# Fitting a minibinder to a helical face of EspC

The starting design is a 94-residue minibinder that rests mainly through its second and third helices on EspC, an excreted type VII (ESX) virulence factor from Micromonosporaceae. All structures and binding outcomes here are computed predictions, not laboratory measurements.

Target sequence: MPNVEEVKLNVAASVDQTQRALQTLRGVTDAFDEALTRLRFTAIGSAHPSIMDAIANLEQARSRLDEAQSLASNALSSADNFRSMV

Starting binder: GPPPRARRLRRRFRRLKAEAFELLDARARYYGADPYQVQAVKDAVRHGERKLDRRYNDPDADSRALERLYERWIGFLEEGIAALREAERRRRAA

Predicted structure:
């Protein structure tokens, strides 16, 4: 079994990697928010089915990104709880 | 406080938001736009505003990155306002 020091180092590295991944996810989320805003303005002038389909798909994608960010944040909280115990 | 340029950009964003919302409300009230779609646009802008405000109020935020983000959202609002005003002009001409 790895000793406590090795476990602490591995957990710290995983936390760092997850934090960097979260920064990337926020950037992707921002890009989707911007794309959605443009499409919603367009839909006011034209509610063409293709525009509405694009909005619906991007909304679902955005929702999945929110879920991913929540799960990653929960993982960071669990890792912090572990680090505080040892 | 936030740098003077970020304060000016925030004020400009808020003025453009107010103008866009008035035009969107007019579209629903007088020109037959779907009120649900109007609300969805407003909610998208409000979501962007919350993100901007979090960074604006964060003392560790990179001020140049914040200014570029405001400039992008200002651009989105200006494009939307222009499109709404052009559509209004076309309806009045018909």

At one end of the site, binder Leu24, Val41 and Val45 cover a hydrophobic patch formed by target Phe41 and Ile44. In the middle, binder Ala44 and Trp73 lie against target Thr37, and binder Glu79 pairs with target Arg38. At the other end, binder Lys51, Arg55 and Arg72 meet the target's acidic Asp30, Asp33 and Glu34. Each candidate is made from the running best, initially this design.

## Salt bridges and the middle of the site

The first candidate combines K51R and E79D. Binder Lys51 forms salt bridges with target Asp30 and Asp33, close to the like charge of Arg62, while binder Glu79 pairs with target Arg38. When these mutations are introduced, predicted binding holds steady. The new arginine bridges target Asp30 and Glu34, and the aspartate keeps the existing pairing. Preserving the charges seems sufficient, and the starting design stays.

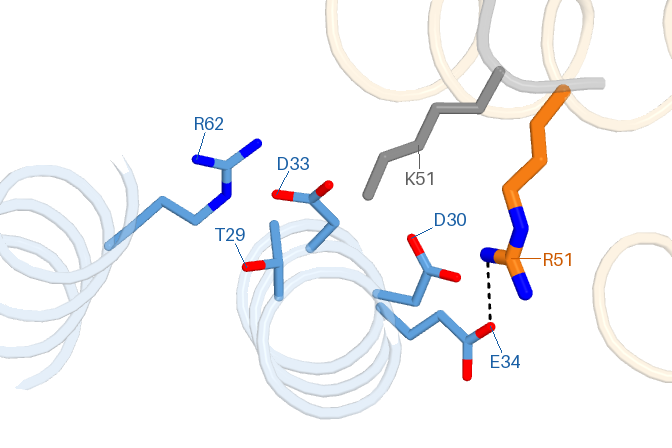
K51R near target Asp30, Asp33, Glu34 and Arg62, with the old side chain gray, the new one orange and target residues blue. Here and below, any dashes link polar atoms that lie close in one sampled model; the discussion ignores those that don't recur across predictions.

Next come Q37W and G80F. Binder Gln37 leans on target Met52, and binder Gly80 grazes target Phe41. The pair is predicted to be strongly detrimental. No reliable binding pose emerges, perhaps because one or both rings lack room.

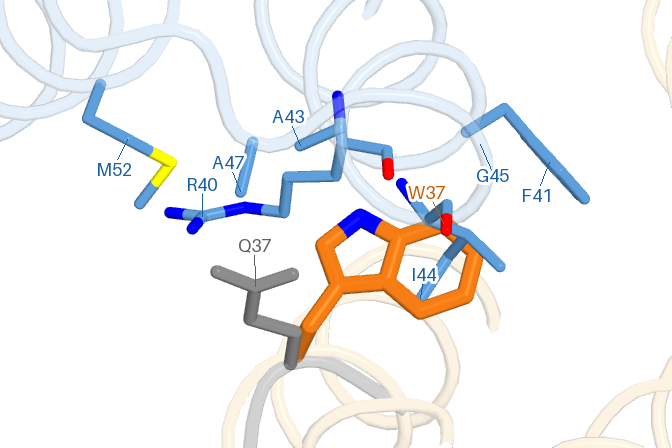
Q37W laid onto the earlier design's pose, near target Ala43, Ile44 and Met52.

A44S and R55I alter the alanine against target Thr37 and the arginine paired with target Asp30. After these mutations, predicted affinity is higher, and both are carried forward. Binder Ser44 still touches target Thr37 and adds a hydrogen bond to Arg40, whereas binder Ile55 makes no lasting contact. The hydroxyl is the likelier contributor, though it is not tested alone.

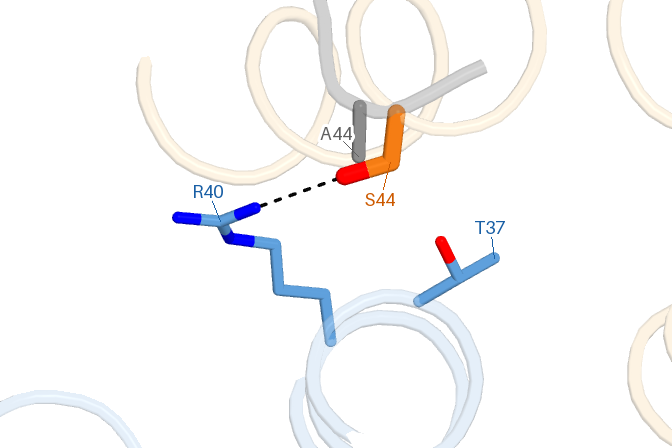
A44S beside target Thr37 and Arg40.

## The hydrophobic patch and the polar face beside it

Q37Y and L84W replace a glutamine now only brushing target Ala43, Ile44 and Met52, and a leucine resting on target Phe41 and Ile44. Versus the running best, this candidate is expected to bind far worse. It has no dependable pose, so crowding by the larger rings is only a possibility.

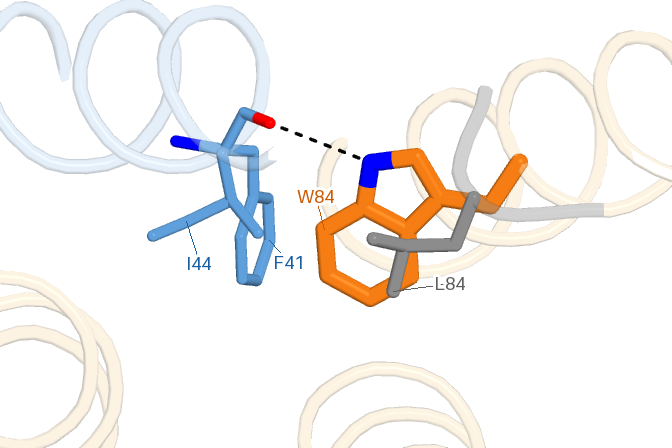
L84W beside target Phe41 and Ile44.

F76D and E79Q change the phenylalanine lying on target Glu34 and Arg38, and the glutamate paired with that arginine. The modelled grip neither tightens nor loosens. Binder Gln79 hardly reaches target Arg38, but binder Asp76 takes over the salt bridge, despite the like charge of target Glu34 nearby. One acid may be standing in for the other.

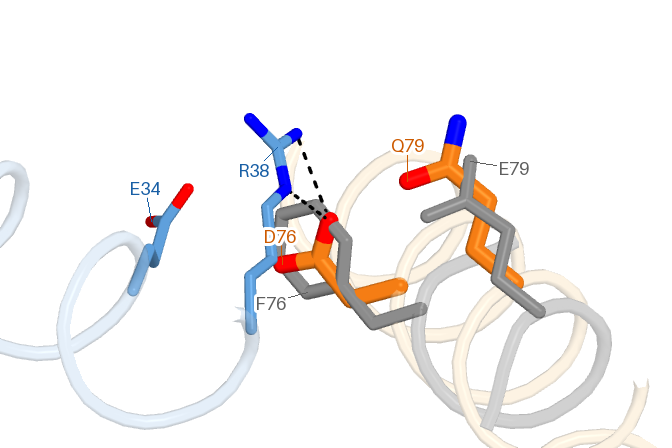
F76D and E79Q beside target Glu34 and Arg38.

A20E replaces an alanine against target Phe41, and Q37W the glutamine skimming target Ile44 and its neighbors. The predicted effect is severely detrimental, and no pose can be trusted. A charge beside a hydrophobic ring, the tryptophan's bulk, or both could be responsible.

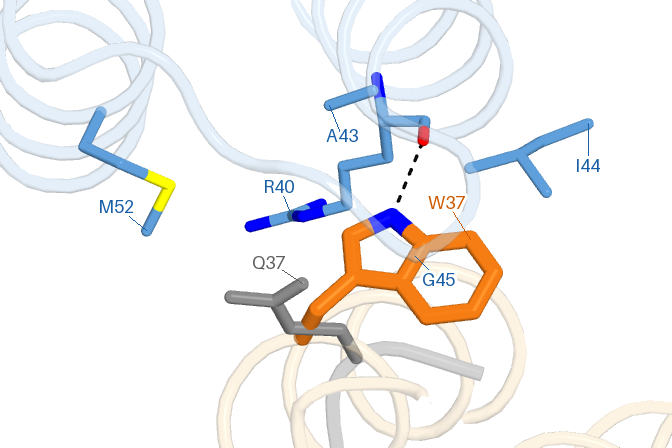
Q37W near target Ala43, Ile44 and Met52.

H47D and W73N remove a histidine hydrogen-bonded to target Asp33 and a tryptophan covering target Glu34 and Thr37. When they enter the running best, predicted binding declines. The binder adopts a different pose, in which its Asp47 has no steady partner and its Asn73 meets target Ile44 and the Gly45 backbone. One or both original rings probably help position the binder.

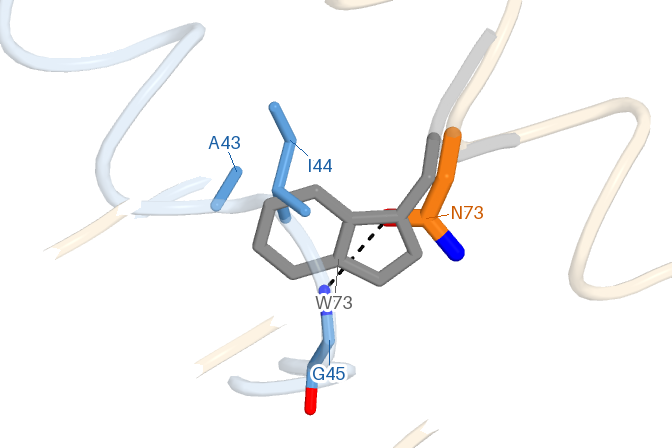
W73N near target Ala43, Ile44 and Gly45, with the old binder laid onto the new pose.

V41A shortens the valine touching target Arg40, Phe41 and Ile44, while E79D shortens the partner of target Arg38. Together they are predicted to be neutral. The alanine loses target Ile44 but keeps the other two contacts, and the salt bridge survives, which apparently suffices.

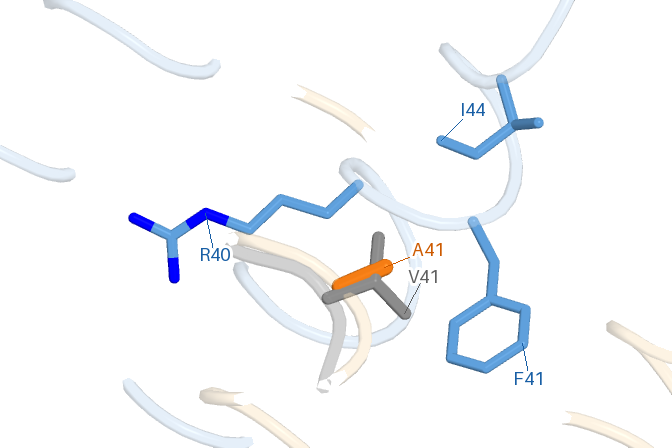
V41A beside target Arg40, Phe41 and Ile44.

V41M changes the same valine, and A87I an alanine grazing target Gly45. After these mutations, computed affinity is lower. The methionine touches target Arg40 and Phe41 but misses Ile44, while the isoleucine reaches target Ile44 and Gly45. Since V41A loses the same contact without apparent cost, the contacts do not explain the decline.

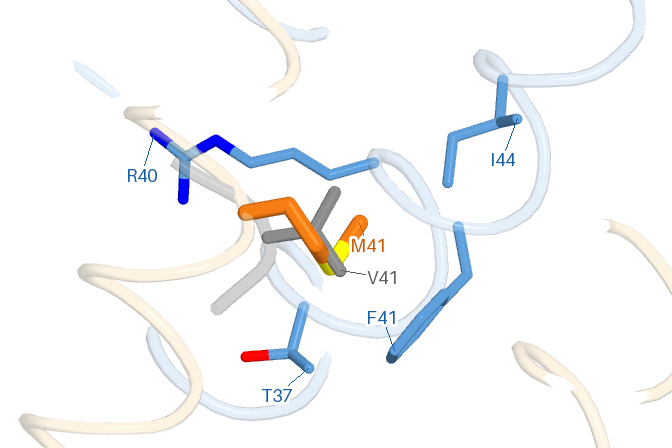
V41M among target Thr37, Arg40, Phe41 and Ile44.

K51V and L84F replace the lysine bridging target Asp30 and Asp33 and the leucine on target Phe41 and Ile44. This candidate is predicted to bind far worse than the running best, which is still the A44S and R55I design. It finds no convincing pose, with lost salt bridges and added bulk both plausible causes.

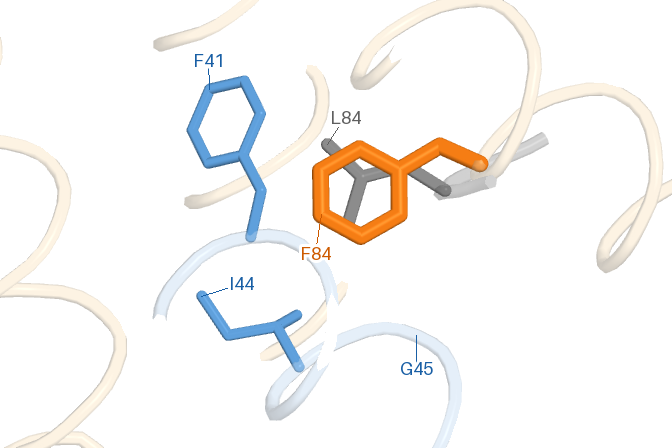
L84F near target Phe41, Ile44 and Gly45.

## The third helix and the edges of the site

F76V and A87F change the phenylalanine on target Glu34 and Arg38 and the alanine near target Gly45. The modelled grip tightens, making this the running best. Binder Val76 nestles against target Glu34, Thr37 and Arg38, while binder Phe87 has no steady contact. Nearby, binder Arg72 gains packing against target Glu34, and binder Trp73 against target Asp33. The smaller valine may let the helix settle, although the two mutations' effects cannot be separated.

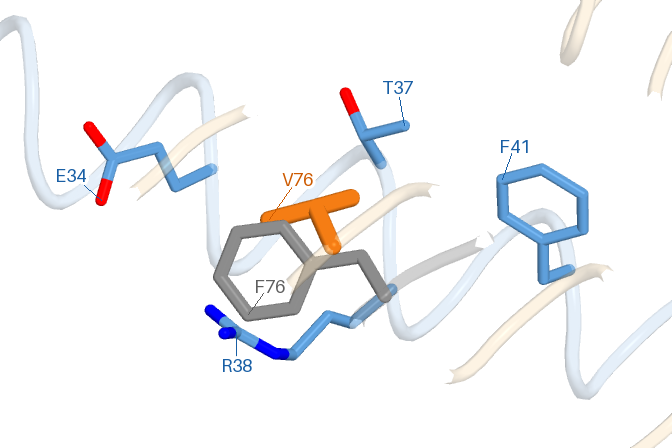
F76V among target Glu34, Thr37, Arg38 and Phe41.

Q37K and I55R replace the glutamine brushing target Ala43, Ile44, Ala47 and Met52, and an isoleucine with no regular partner. Predicted affinity is higher, and both mutations are kept. Binder Lys37 hydrogen-bonds to the backbone of target Ala43 and Ser46. Binder Arg55 regains its bridge to target Asp30 while lying against the like-charged Arg26. A flexible lysine suits exposed backbone carbonyls and may account for part of the gain.

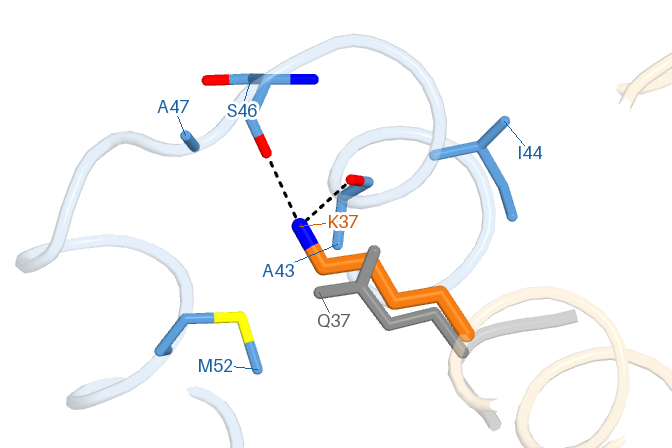
Q37K near target Ala43, Ile44, Ser46, Ala47 and Met52.

V41L and V76M enlarge two valines, the first on target Arg40, Phe41 and Ile44, the second on target Thr37 and Arg38. The predicted effect is neutral, so the valines stay. Both replacements preserve those contacts and the methionine adds target Glu34, but binder Ser44 loses its hydrogen bond to target Arg40. Gains and losses may cancel.

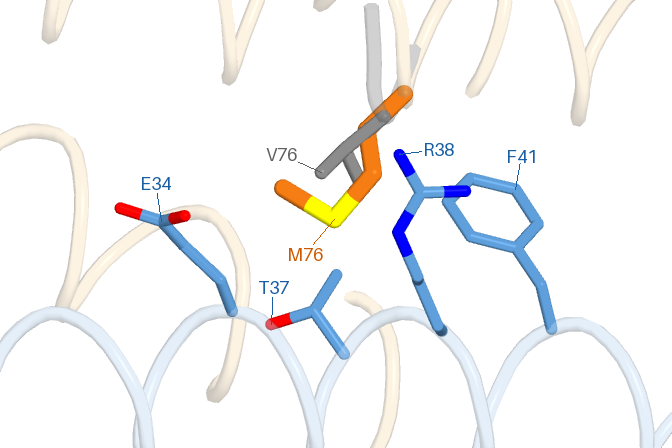
V76M among target Glu34, Thr37, Arg38 and Phe41.

## Charges across the interface

R27P and R55E replace one arginine resting on target Ile44 and another touching target Arg26 and Asp30. When they are introduced, predicted binding holds steady, and the running best is unchanged. Neither new residue keeps a stable contact, suggesting that these arginines contribute little overall.

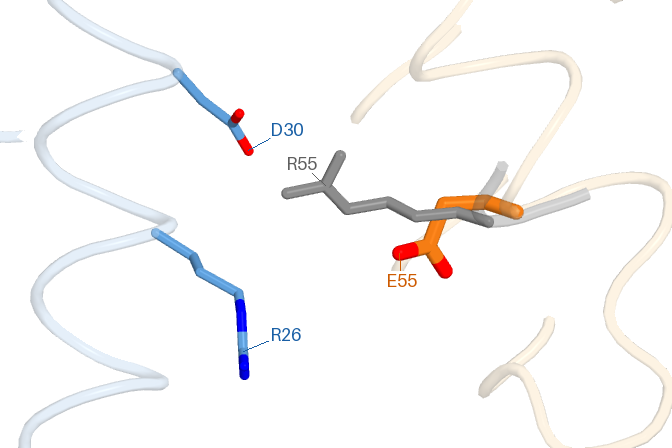
R55E near target Arg26 and Asp30.

V45Y and E79R change a valine just reaching target Thr37 and the glutamate paired with target Arg38. Applied to this binder, they are predicted to be highly detrimental. The tyrosine presses on target Thr37, the new arginine faces target Arg38, and the pose shifts, costing binder Ser44 a hydrogen bond to that threonine. Repulsion and bulk could each displace the binder.

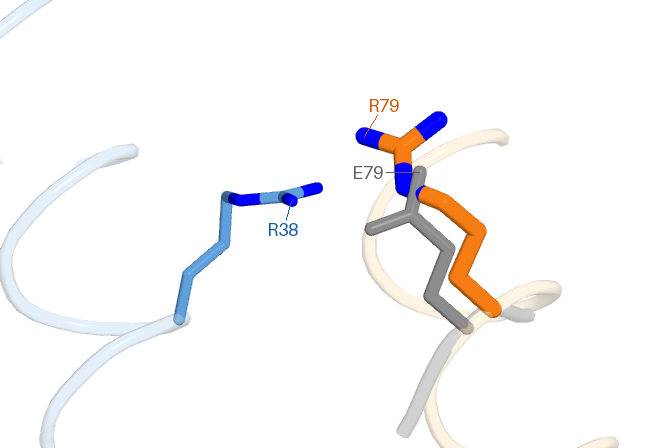
E79R beside target Arg38.

R72M and V76R replace the arginine salt-bridged to target Glu34 and the valine on target Thr37 and Arg38. Expected affinity is far lower, with no well-defined pose. The candidate gives up an ion pair and probably brings positive charge near target Arg38, and either could be costly.

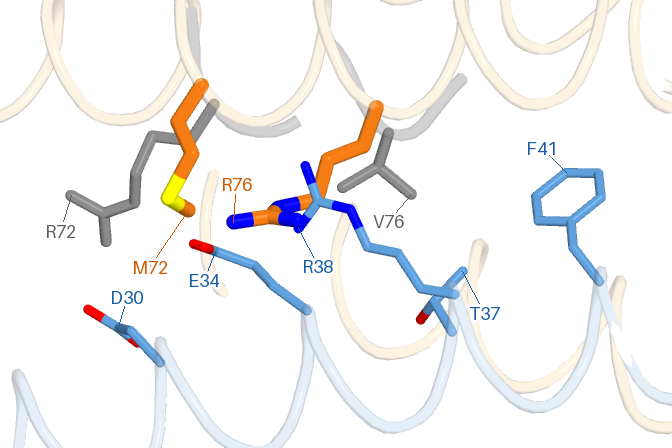
V76R and R72M laid onto the earlier design's pose, near target Glu34, Thr37 and Arg38.

A33L alters a loop alanine grazing target Ile44, and V41E the valine on target Arg40, Phe41 and Ile44. Versus the running best, the candidate is predicted to bind far worse. The leucine finds no steady partner, and the glutamate touches target Arg40 and Ile44 but loses Phe41. Burying a carboxylate without a salt bridge is a likely penalty.

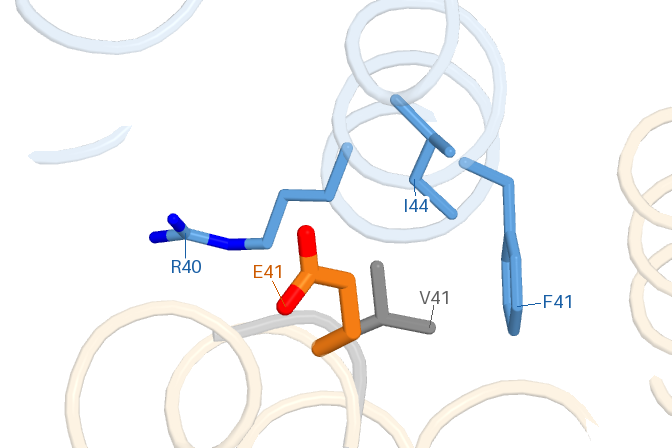
V41E beside target Arg40, Phe41 and Ile44.

## The whole interface

The best design overall carries Q37K, A44S, F76V and A87F, with binder Arg55 restored, and is predicted to bind far better than the start.

Its sequence: GPPPRARRLRRRFRRLKAEAFELLDARARYYGADPYKVQAVKDSVRHGERKLDRRYNDPDADSRALERLYERWIGVLEEGIAALREFERRRRAA

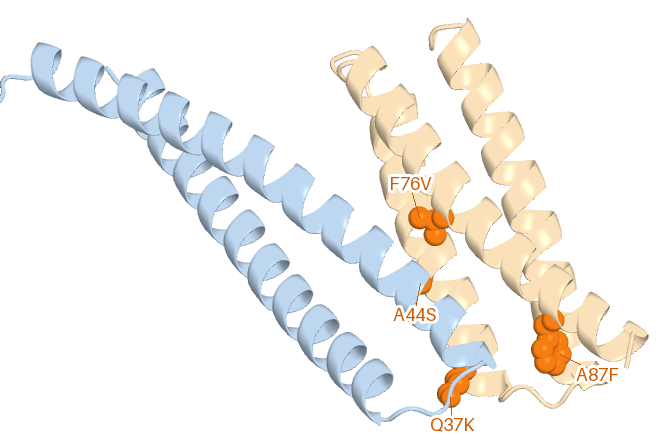
The final complex, with the target pale blue, the binder pale orange and side chains that differ from the start as orange spheres.

Because the mutations come in pairs, preferences at single positions remain inferences. Over target Phe41 and Ile44, the predictions favor aliphatic side chains, namely binder Leu24 and Val41, with alanine or leucine tolerated at 41. Around target Thr37 they favor binder Trp73, a small hydrogen-bonding serine at 44, and valine or methionine at 76. Binder Lys37 secures one end through the target backbone, while binder His47, Lys51 and Arg72 engage the acidic end. Binder positions 27 and 55 appear more forgiving.

The predictions disfavor aromatic bulk at binder positions 37, 45, 80 and 84, acids at 20 and 41 beside the hydrophobic patch, and positive charge at 76 or 79, where target Arg38 is better matched by a nearby acid.